Our target is a putative bacterial response regulator, specifically its CheY-like receiver domain. The site is a stretch of largely hydrophobic helical surface, with a few charged side chains and a glycine-rich loop alongside.

Here is the target sequence: MIKLLLVEDDPQVRSMLSETLRQEGYEVVEAANGREAIAAYKASPADLVITDIIMPEQDGVETIHSLRRDFPQAKIIAISGGSANVRGEYLLGTADALGAMKTFKKPVDINLLLKTIADLLGAKT

And here is the starting binder, a 91-residue minibinder: SDEERREFLKYLDVIEKTAKLVVPEYFPDPAPVFDSFRRKIENGEPDAEDELEEVRRLKRKYPDETKLVKILSSLIELIESYIKVMREAAQ

The two are predicted to dock like this:
């Protein structure tokens, strides 16, 4: 079973995404912050990490950086915030430079996310 | 609005932190632009064309530094969006 590590500080968003991913057949490990995410990845490396880049005190930036530094094999999808007037797309190049393989803006297109996960891992569930 | 400016500041801070972590050897060059643009966002100043031109100049200065170019491109897009949002709010 493919294991995903989902890093999201908003518990409602985290629960909604986790439920969706589990319904698609993924094992999901949840983390509310970067410290939990790094500890969980170290204890049992996930096949893919999905993390919000906009978390308090730039925790998402540090999480991606630390995972890429300490676990160069880590595969990472970044999720970037957005609003009607400030598009999350502005962080796509930044997330890429930080080491994310793909970046999504919020609100996350679930169908595109699921397709991207399958493409990166070579499987569809 | 204050909310819009807070959002621009959040994105600017993410871009700046990434530059400091990923390309620390090049970061001193764009630091004045980050500082100047932050000040303009905080003050609600609509004209950031000087900052935009400086980031474009920096991108041209280091055309082969792939990670730096990606980060500077994000900053260019953020500044362009800020200018557009502030112009529309003034109408």
């Amino acid at each position: 079973m493919i294991k995903l590590l989902l890093v999201e500080d908003d518990p409602q968003v985290r629960s909604m995404l986790s439920e969706t991913l589990r319904q698609e057949g993924y094992e999901v490990v949840e983390a509310a912050n970067g410290r939990e995410a790094i500890a969980a990845y170290k204890a049992s490396p996930a096949d893919l990490v999905i993390t919000d880049i906009i978390m308090p005190e730039q925790d998402g930036v540090e999480t991606i950086h630390s995972l890429r530094r300490d676990f160069p094999q880590a595969k990472i999808i970044a999720i970037s915030g957005g609003s009607a007037n400030v598009r999350g797309e502005y962080l796509l190049g930044t997330a890429d430079a930080l080491g994310a393989m793909k970046t999504f803006k919020k609100p996350v297109d679930i169908n595109l996310l699921l397709k991207t996960i399958a493409d990166l891992l070579g499987a569809k569930t | 609005s204050d909310e819009e400016r807070r959002e621009f500041l959040k994105y600017l801070d993410v871009i700046e932190k990434t530059a400091k972590l990923v390309v620390p050897e090049y970061f001193p060059d764009p630091a004045p632009v980050f500082d100047s643009f932050r000040r303009k966002i905080e003050n609600g100043e609509p004209d950031a064309e000087d900052e935009l031109e400086e980031v474009r100049r920096l991108k041209r200065k280091y055309p082969d530094e792939t990670k730096l170019v990606k980060i500077l491109s994000s900053l260019i897009e953020l500044i362009e969006s800020y200018i557009k949002v502030m112009r529309e709010a003034a109408q």

The binder presents its first and fourth helices to this site. Every structure we discuss, and every gain, loss or draw, is computed rather than measured. Each design is compared with the parent sequence, meaning the best one so far.

We begin with E4L, on the binder's first helix, where Glu4 rests against Asn85 in the target's loop. Here's the takeaway: predicted binding improves. Leu4 touches the same asparagine, so the benefit may come from placing an uncharged, nonpolar side chain against the loop. E4L joins the parent sequence.

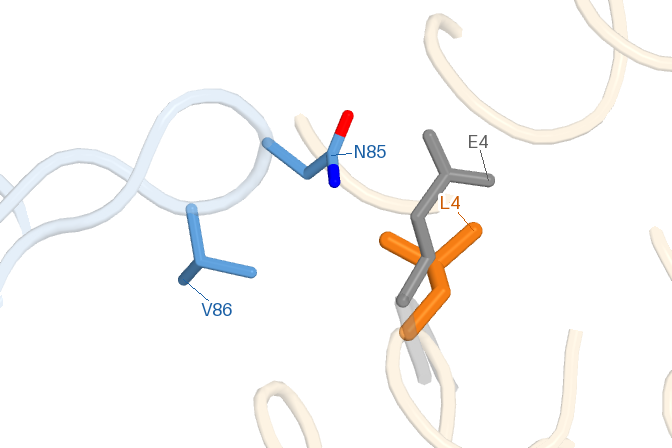
E4L beside Asn85 and Val86, with the old side chain gray, the new one orange and the target's residues blue. Dashes in these pictures mark polar contacts in a single prediction; the discussion ignores those that don't recur across predictions.

Further along that helix we try V14L, where the valine sits among the target's Ile53, Ile54, Val61 and Leu91. Carrying this substitution, the binder forms a weaker modelled interaction than the parent sequence does. Leucine reaches the same partners, while the binder's Asp13 loses touch with the target's Gln58. The space probably suits the shorter valine, which stays.

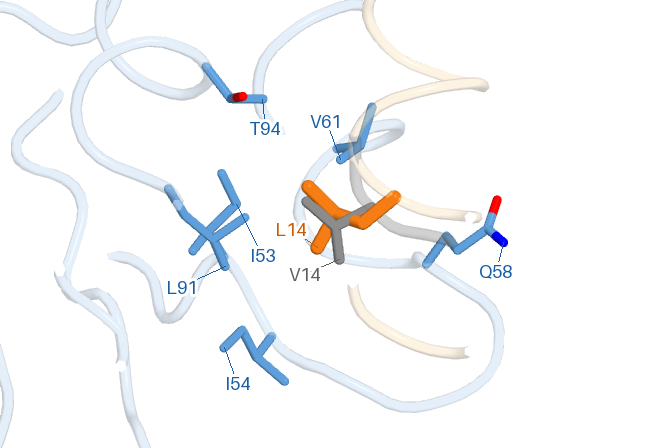
V14L with the target's Ile53, Ile54, Val61 and Leu91.

On the fourth helix, E77H replaces a glutamate lying against the target's Tyr90. Per the model, it probably leaves recognition of the target intact. Histidine leans on the same ring, suggesting that this contact does not require a negative charge. With no clear gain, we keep Glu77.

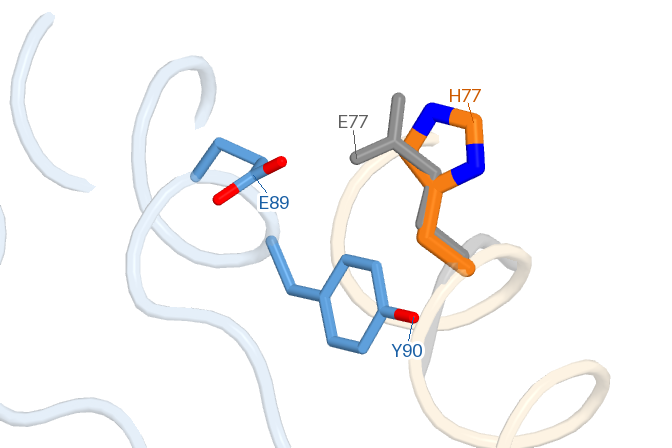
E77H near the target's Glu89 and Tyr90.

Back on the first helix, Tyr11 contacts the target's Ile54, Val86 and Leu91 and hydrogen bonds to the backbone of Gly81, Gly82 and Val86. Consider Y11D, which tends to worsen predicted binding. Aspartate finds a hydrogen bond to the target's Tyr90 and still touches Leu91, but gives up the other partners. A charge is probably costly in such nonpolar surroundings, and we discard it.

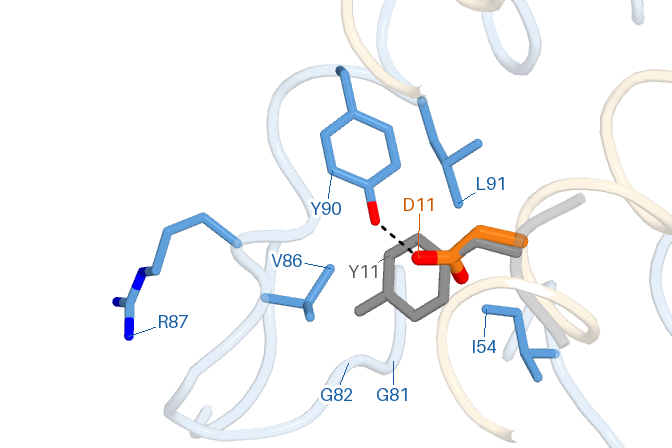
Y11D amid the target's Ile54, Val86, Tyr90 and Leu91.

Y11V removes the same tyrosine, with its ring contacts and its bonds to the loop backbone. Compared with the parent sequence, it produces equivalent computed binding. Valine touches the target's Val86 and Leu91 and makes no hydrogen bonds, which suggests that the tyrosine's bonds bring little net benefit. The parent sequence is unchanged.

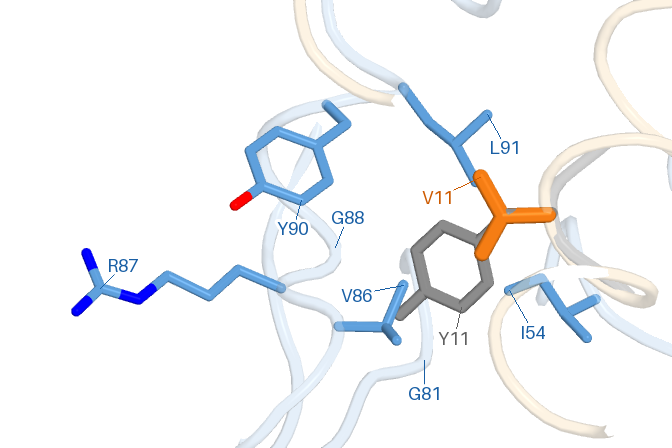
Y11V with the target's Ile54, Val86 and Leu91.

Now we look at E7Y together with E77P. The binder's Glu7 only grazes the target's Ser83 and Val86, and Glu77 lies against Tyr90. The predicted call is reduced binding. Tyr7 makes fuller contact with both loop residues and Pro77 still meets Tyr90, so the contacts offer no explanation. Proline may disturb the fourth helix, but we cannot separate the substitutions, and neither is kept.

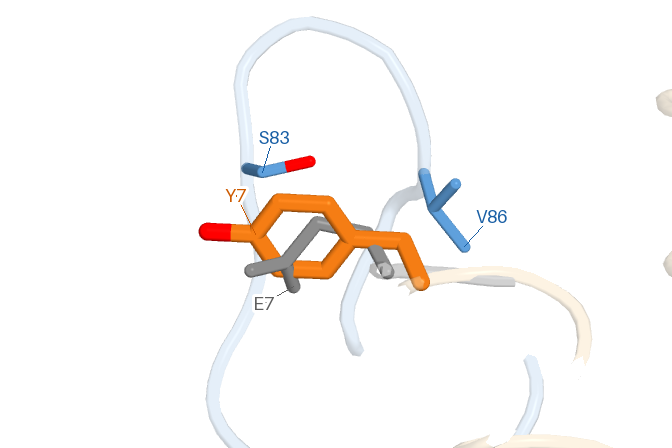
E7Y beside the target's Ser83 and Val86.

Y11F takes just the hydroxyl off the tyrosine that sits by the target's Ile54, Val86 and Leu91 and bonds to the loop backbone. The takeaway this time is that predicted binding improves. Phenylalanine keeps those nonpolar partners and also lies against the target's Gly82, Arg87 and Gly88. It plausibly fills the pocket better than valine without having to bury a polar group. We carry Y11F forward.

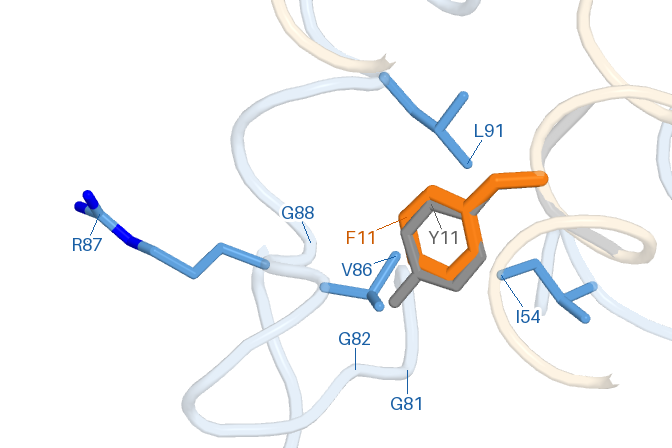
Y11F among the target's Ile54, Gly82, Val86, Arg87, Gly88 and Leu91.

Nearby, D13G removes a binder side chain that touches the target's Gln58. The resulting design forms a modelled interaction that matches that of the parent sequence. Glycine hardly reaches Gln58, while the binder's Lys10 picks up contact with the target's Ile54. The aspartate seems dispensable, but this design is not adopted.

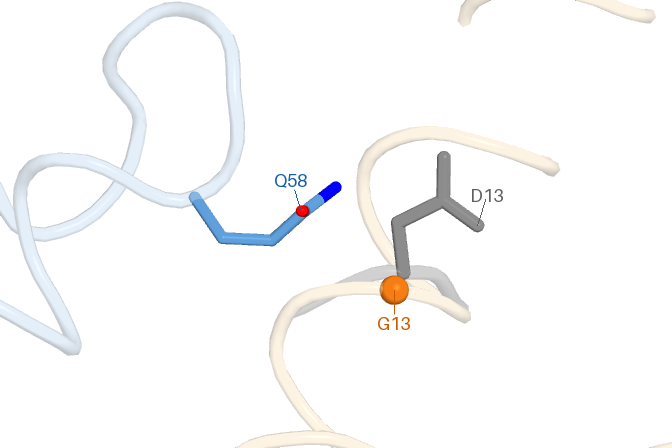
D13G next to the target's Gln58.

Toward the end of the fourth helix, V85S changes a valine that rests on the target's Asn85. Per the model, this probably impairs recognition. Serine makes only glancing contact, and the binder also loses a contact between Glu7 and the target's Val86 and a hydrogen bond from Ser81 to the backbone of Asn85. Valine's bulk may help seat the loop, so we retain it.

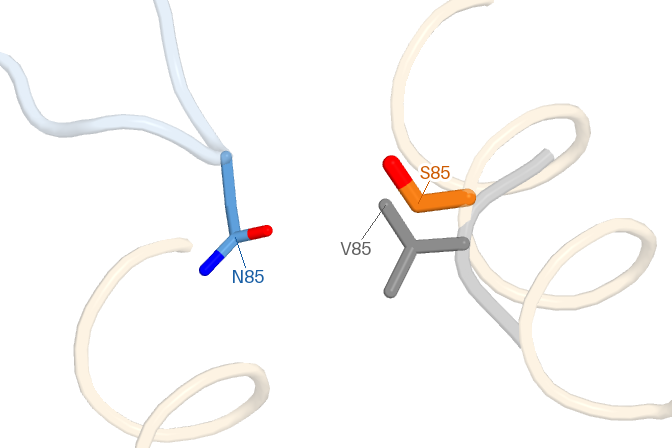
V85S beside the target's Asn85.

We now pair D13G with S81G. The binder's Asp13 touches the target's Gln58, while Ser81 lies against Tyr90 and hydrogen bonds to it and to the backbone of Asn85. This pair tends to improve predicted binding. Both glycines make little contact, but the binder's Leu78 now reaches Tyr90, and Lys10 again meets Ile54. Since D13G alone is neutral, S81G is the likelier contributor, perhaps by letting the tyrosine settle against the leucine. Both substitutions enter the parent sequence.

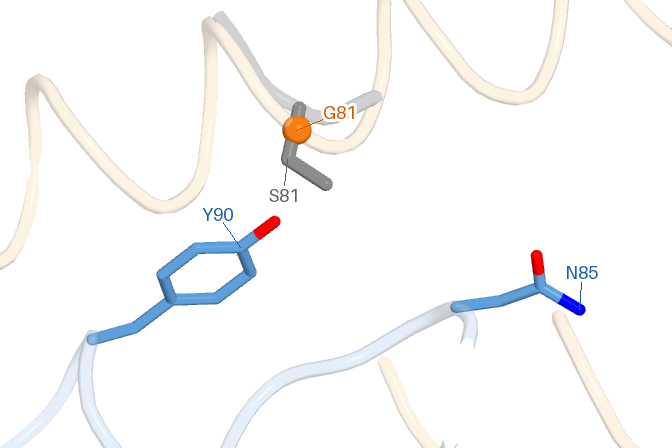
S81G with the target's Asn85 and Tyr90.

Earlier in the fourth helix, Lys70 lies against the target's Gly93 and Asp96 and forms a salt bridge with the aspartate. Substituting K70A produces looser computed binding than the parent sequence shows. Alanine touches only Gly93. Losing both the reach and the charge pairing is the likely cost, and the lysine stays.

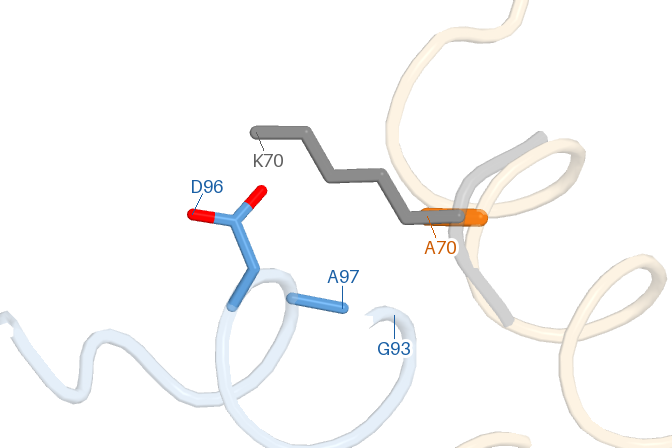
K70A facing the target's Gly93, Asp96 and Ala97.

Next come K10M and F11W together. The binder's Lys10 touches the target's Ile54, and Phe11 sits among Ile54, Val86, Arg87, Gly88 and Leu91. The predicted call is a large drop in binding. Methionine keeps Ile54, while tryptophan trades Arg87 and Gly88 for Gly81, Gly82 and Tyr90, and the binder's Val85 comes away from the target's Asn85. The bigger ring may push the loop aside, although methionine could share the blame. We take neither.

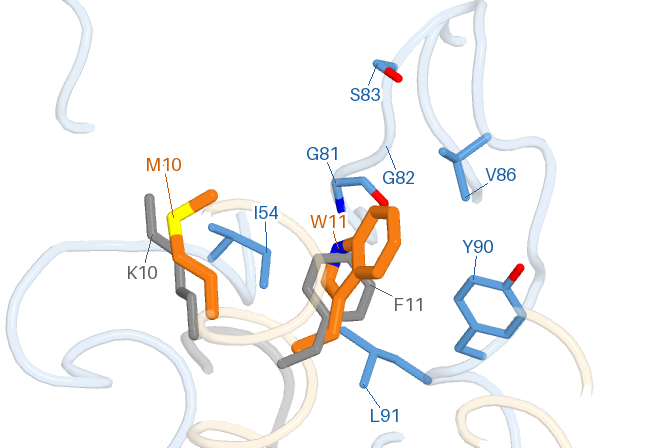
K10M and F11W with the target's Ile54, Gly81, Gly82, Val86, Tyr90 and Leu91.

With K70Y we return to the lysine that touches the target's Gly93 and pairs with Asp96. Here the takeaway is that predicted binding deteriorates. Tyrosine touches both residues but cannot make the salt bridge. Farther off, the binder's Glu7 gains hydrogen bonds to the target's Asn85, while Phe11 loses Arg87 and Gly88. The missing charge pair and the shifted loop contacts may both matter, and we set the design aside.

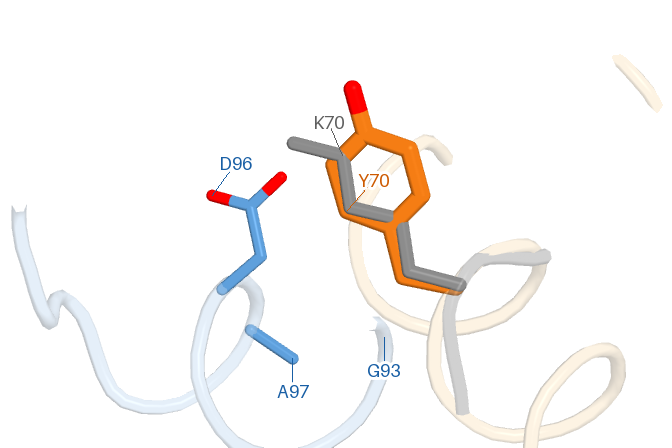
K70Y near the target's Gly93, Asp96 and Ala97.

L4E and G81S together restore two starting residues, where the binder's Leu4 touches the target's Asn85 and Gly81 just brushes Tyr90. Carrying both, the binder forms a weaker modelled interaction than the parent sequence. Glu4 hydrogen bonds to Asn85, and Ser81 to Tyr90 and the Asn85 backbone, yet the binder's Leu78 loses Tyr90 and Glu7 loses a bond to the target's Ser83. The new polar contacts apparently fail to repay what they displace, so Leu4 and Gly81 remain.

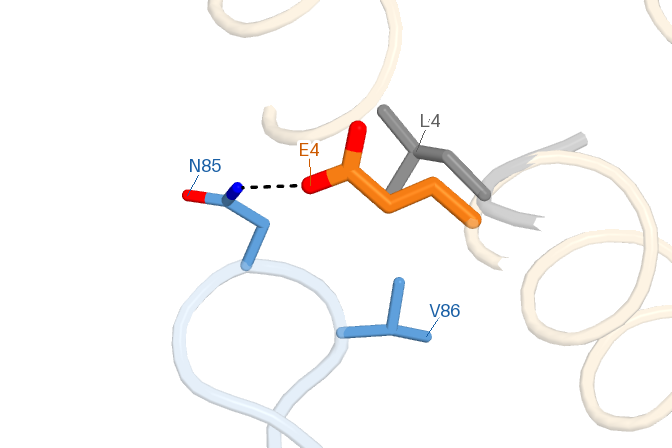
L4E beside the target's Asn85 and Val86.

Now take F8W with K70L, replacing a phenylalanine that rests on the target's Val86 and the lysine that meets Gly93 and Asp96. Per the model, the pair probably leaves recognition intact. Trp8 extends to the target's Asn85 and Tyr90, and Leu70 adds Ala97 while giving up the salt bridge. Extra packing at either position may offset the lost charge pair. The parent sequence stands.

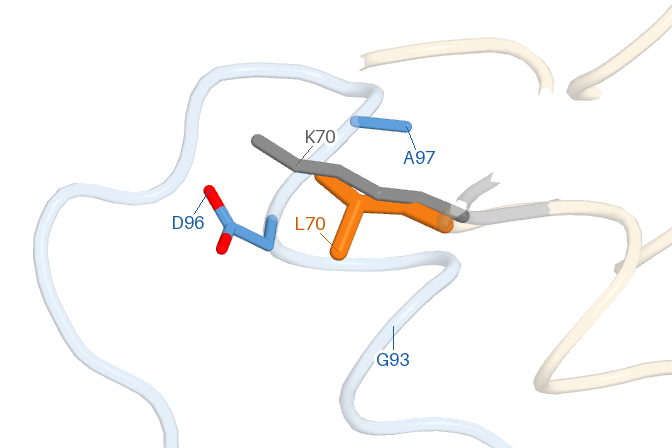
K70L with the target's Gly93, Asp96 and Ala97.

The binder's Glu7 hydrogen bonds to the target's Ser83 and touches Val86, and Phe11 occupies the pocket by Ile54, Val86 and Leu91. Consider E7D with F11S, which tends to worsen predicted binding. Asp7 bonds to both Ser83 and Asn85, but Ser11 scarcely reaches the pocket walls. The emptied pocket is a plausible cause, though neither substitution is tested alone, and neither is kept.

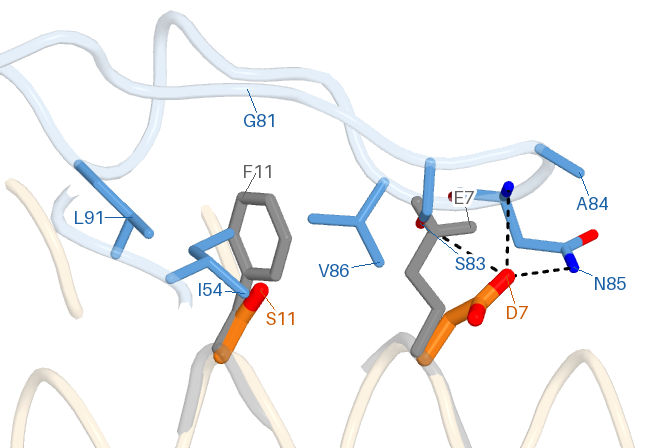
E7D and F11S with the target's Ile54, Ser83, Asn85, Val86 and Leu91.

L4V with F11L changes the leucine on the target's Asn85 and the ring in that same pocket. Against the parent sequence, this design produces looser computed binding. Val4 only skims Asn85 and Val86, and Leu11 retains just Leu91. Both side chains are still hydrophobic, so size and shape probably matter, although we cannot divide the loss between them. We leave both out.

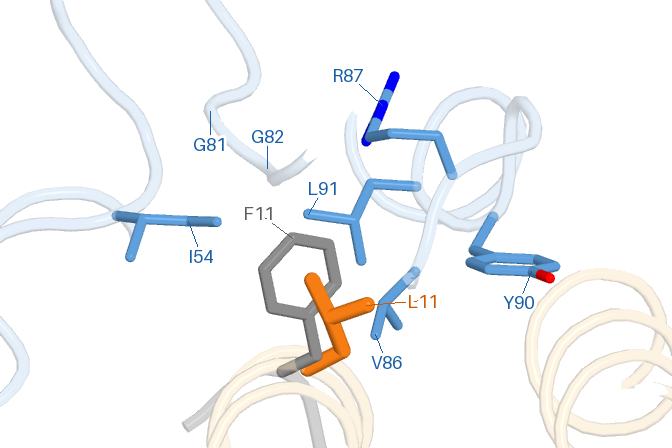
F11L amid the target's Ile54, Val86, Arg87 and Leu91.

K70E and E77K swap charges along the fourth helix, where Lys70 pairs with the target's Asp96 and Glu77 lies against Tyr90. The predicted call is reduced binding. Lys77 keeps the tyrosine contact, while Glu70 gains a hydrogen bond to the backbone of the target's Ala97 but puts a negative charge close to Asp96. Repulsion is the natural suspect, though E77K may contribute. The swap is not adopted.

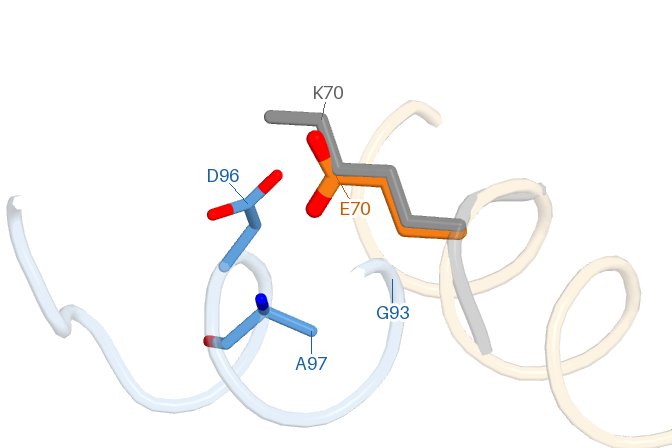
K70E facing the target's Gly93, Asp96 and Ala97.

F8K changes the first-helix phenylalanine that rests on the target's Val86. The takeaway is that predicted binding deteriorates. Lysine makes only faint contact with Val86 and Tyr90, and the binder's Lys10 and Val85 lose their hold on the target's Ile54 and Asn85, respectively. A flexible, charged chain probably covers this nonpolar spot less well than a ring, so Phe8 stays.

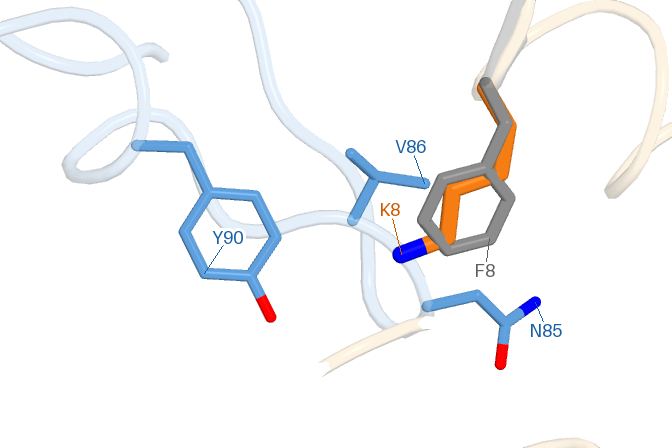
F8K near the target's Asn85, Val86 and Tyr90.

That leaves the design carrying E4L, Y11F, D13G and S81G as the best overall. It is predicted to bind far better than the starting binder, and its interface is modelled with confidence.

Here is its sequence: SDELRREFLKFLGVIEKTAKLVVPEYFPDPAPVFDSFRRKIENGEPDAEDELEEVRRLKRKYPDETKLVKILSSLIELIEGYIKVMREAAQ

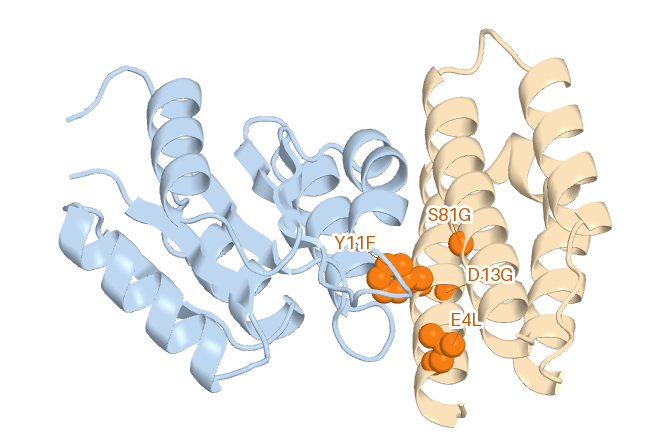
The whole final complex, with the target pale blue, the binder pale orange and the side chains that differ from the start as orange spheres.

So what does this target want? The predictions favor a well-fitted hydrophobic face on the binder's first helix. Phenylalanine is the preferred residue at position 11, against the target's Ile54, Val86 and Leu91. Valine does better than leucine at 14, and position 8 seems to want an aromatic ring over the target's Val86. Leucine at 4 and valine at 85 cover the target's Asn85.

On the fourth helix, the predictions favor lysine at 70, opposite the target's Asp96, although leucine is tolerated there in company with Trp8. They also favor glycine at 81, tested alongside the apparently neutral glycine at 13, which seems to leave room for Leu78 to meet the target's Tyr90. Position 77 accepts glutamate or histidine. The binder's Ile15, Thr18, Val22, Ile71 and hydrogen-bonding Ser74 also contact the target's helical surface, but their preferences are untested.

The predictions argue against aspartate at 11, lysine at 8, serine at 85, and alanine or tyrosine at 70. Less certainly, because these come in pairs, they discourage tryptophan, serine or leucine at 11, proline at 77 and a negative charge facing the target's Asp96. Around the target's loop, they generally favor snug nonpolar contact over extra hydrogen bonds.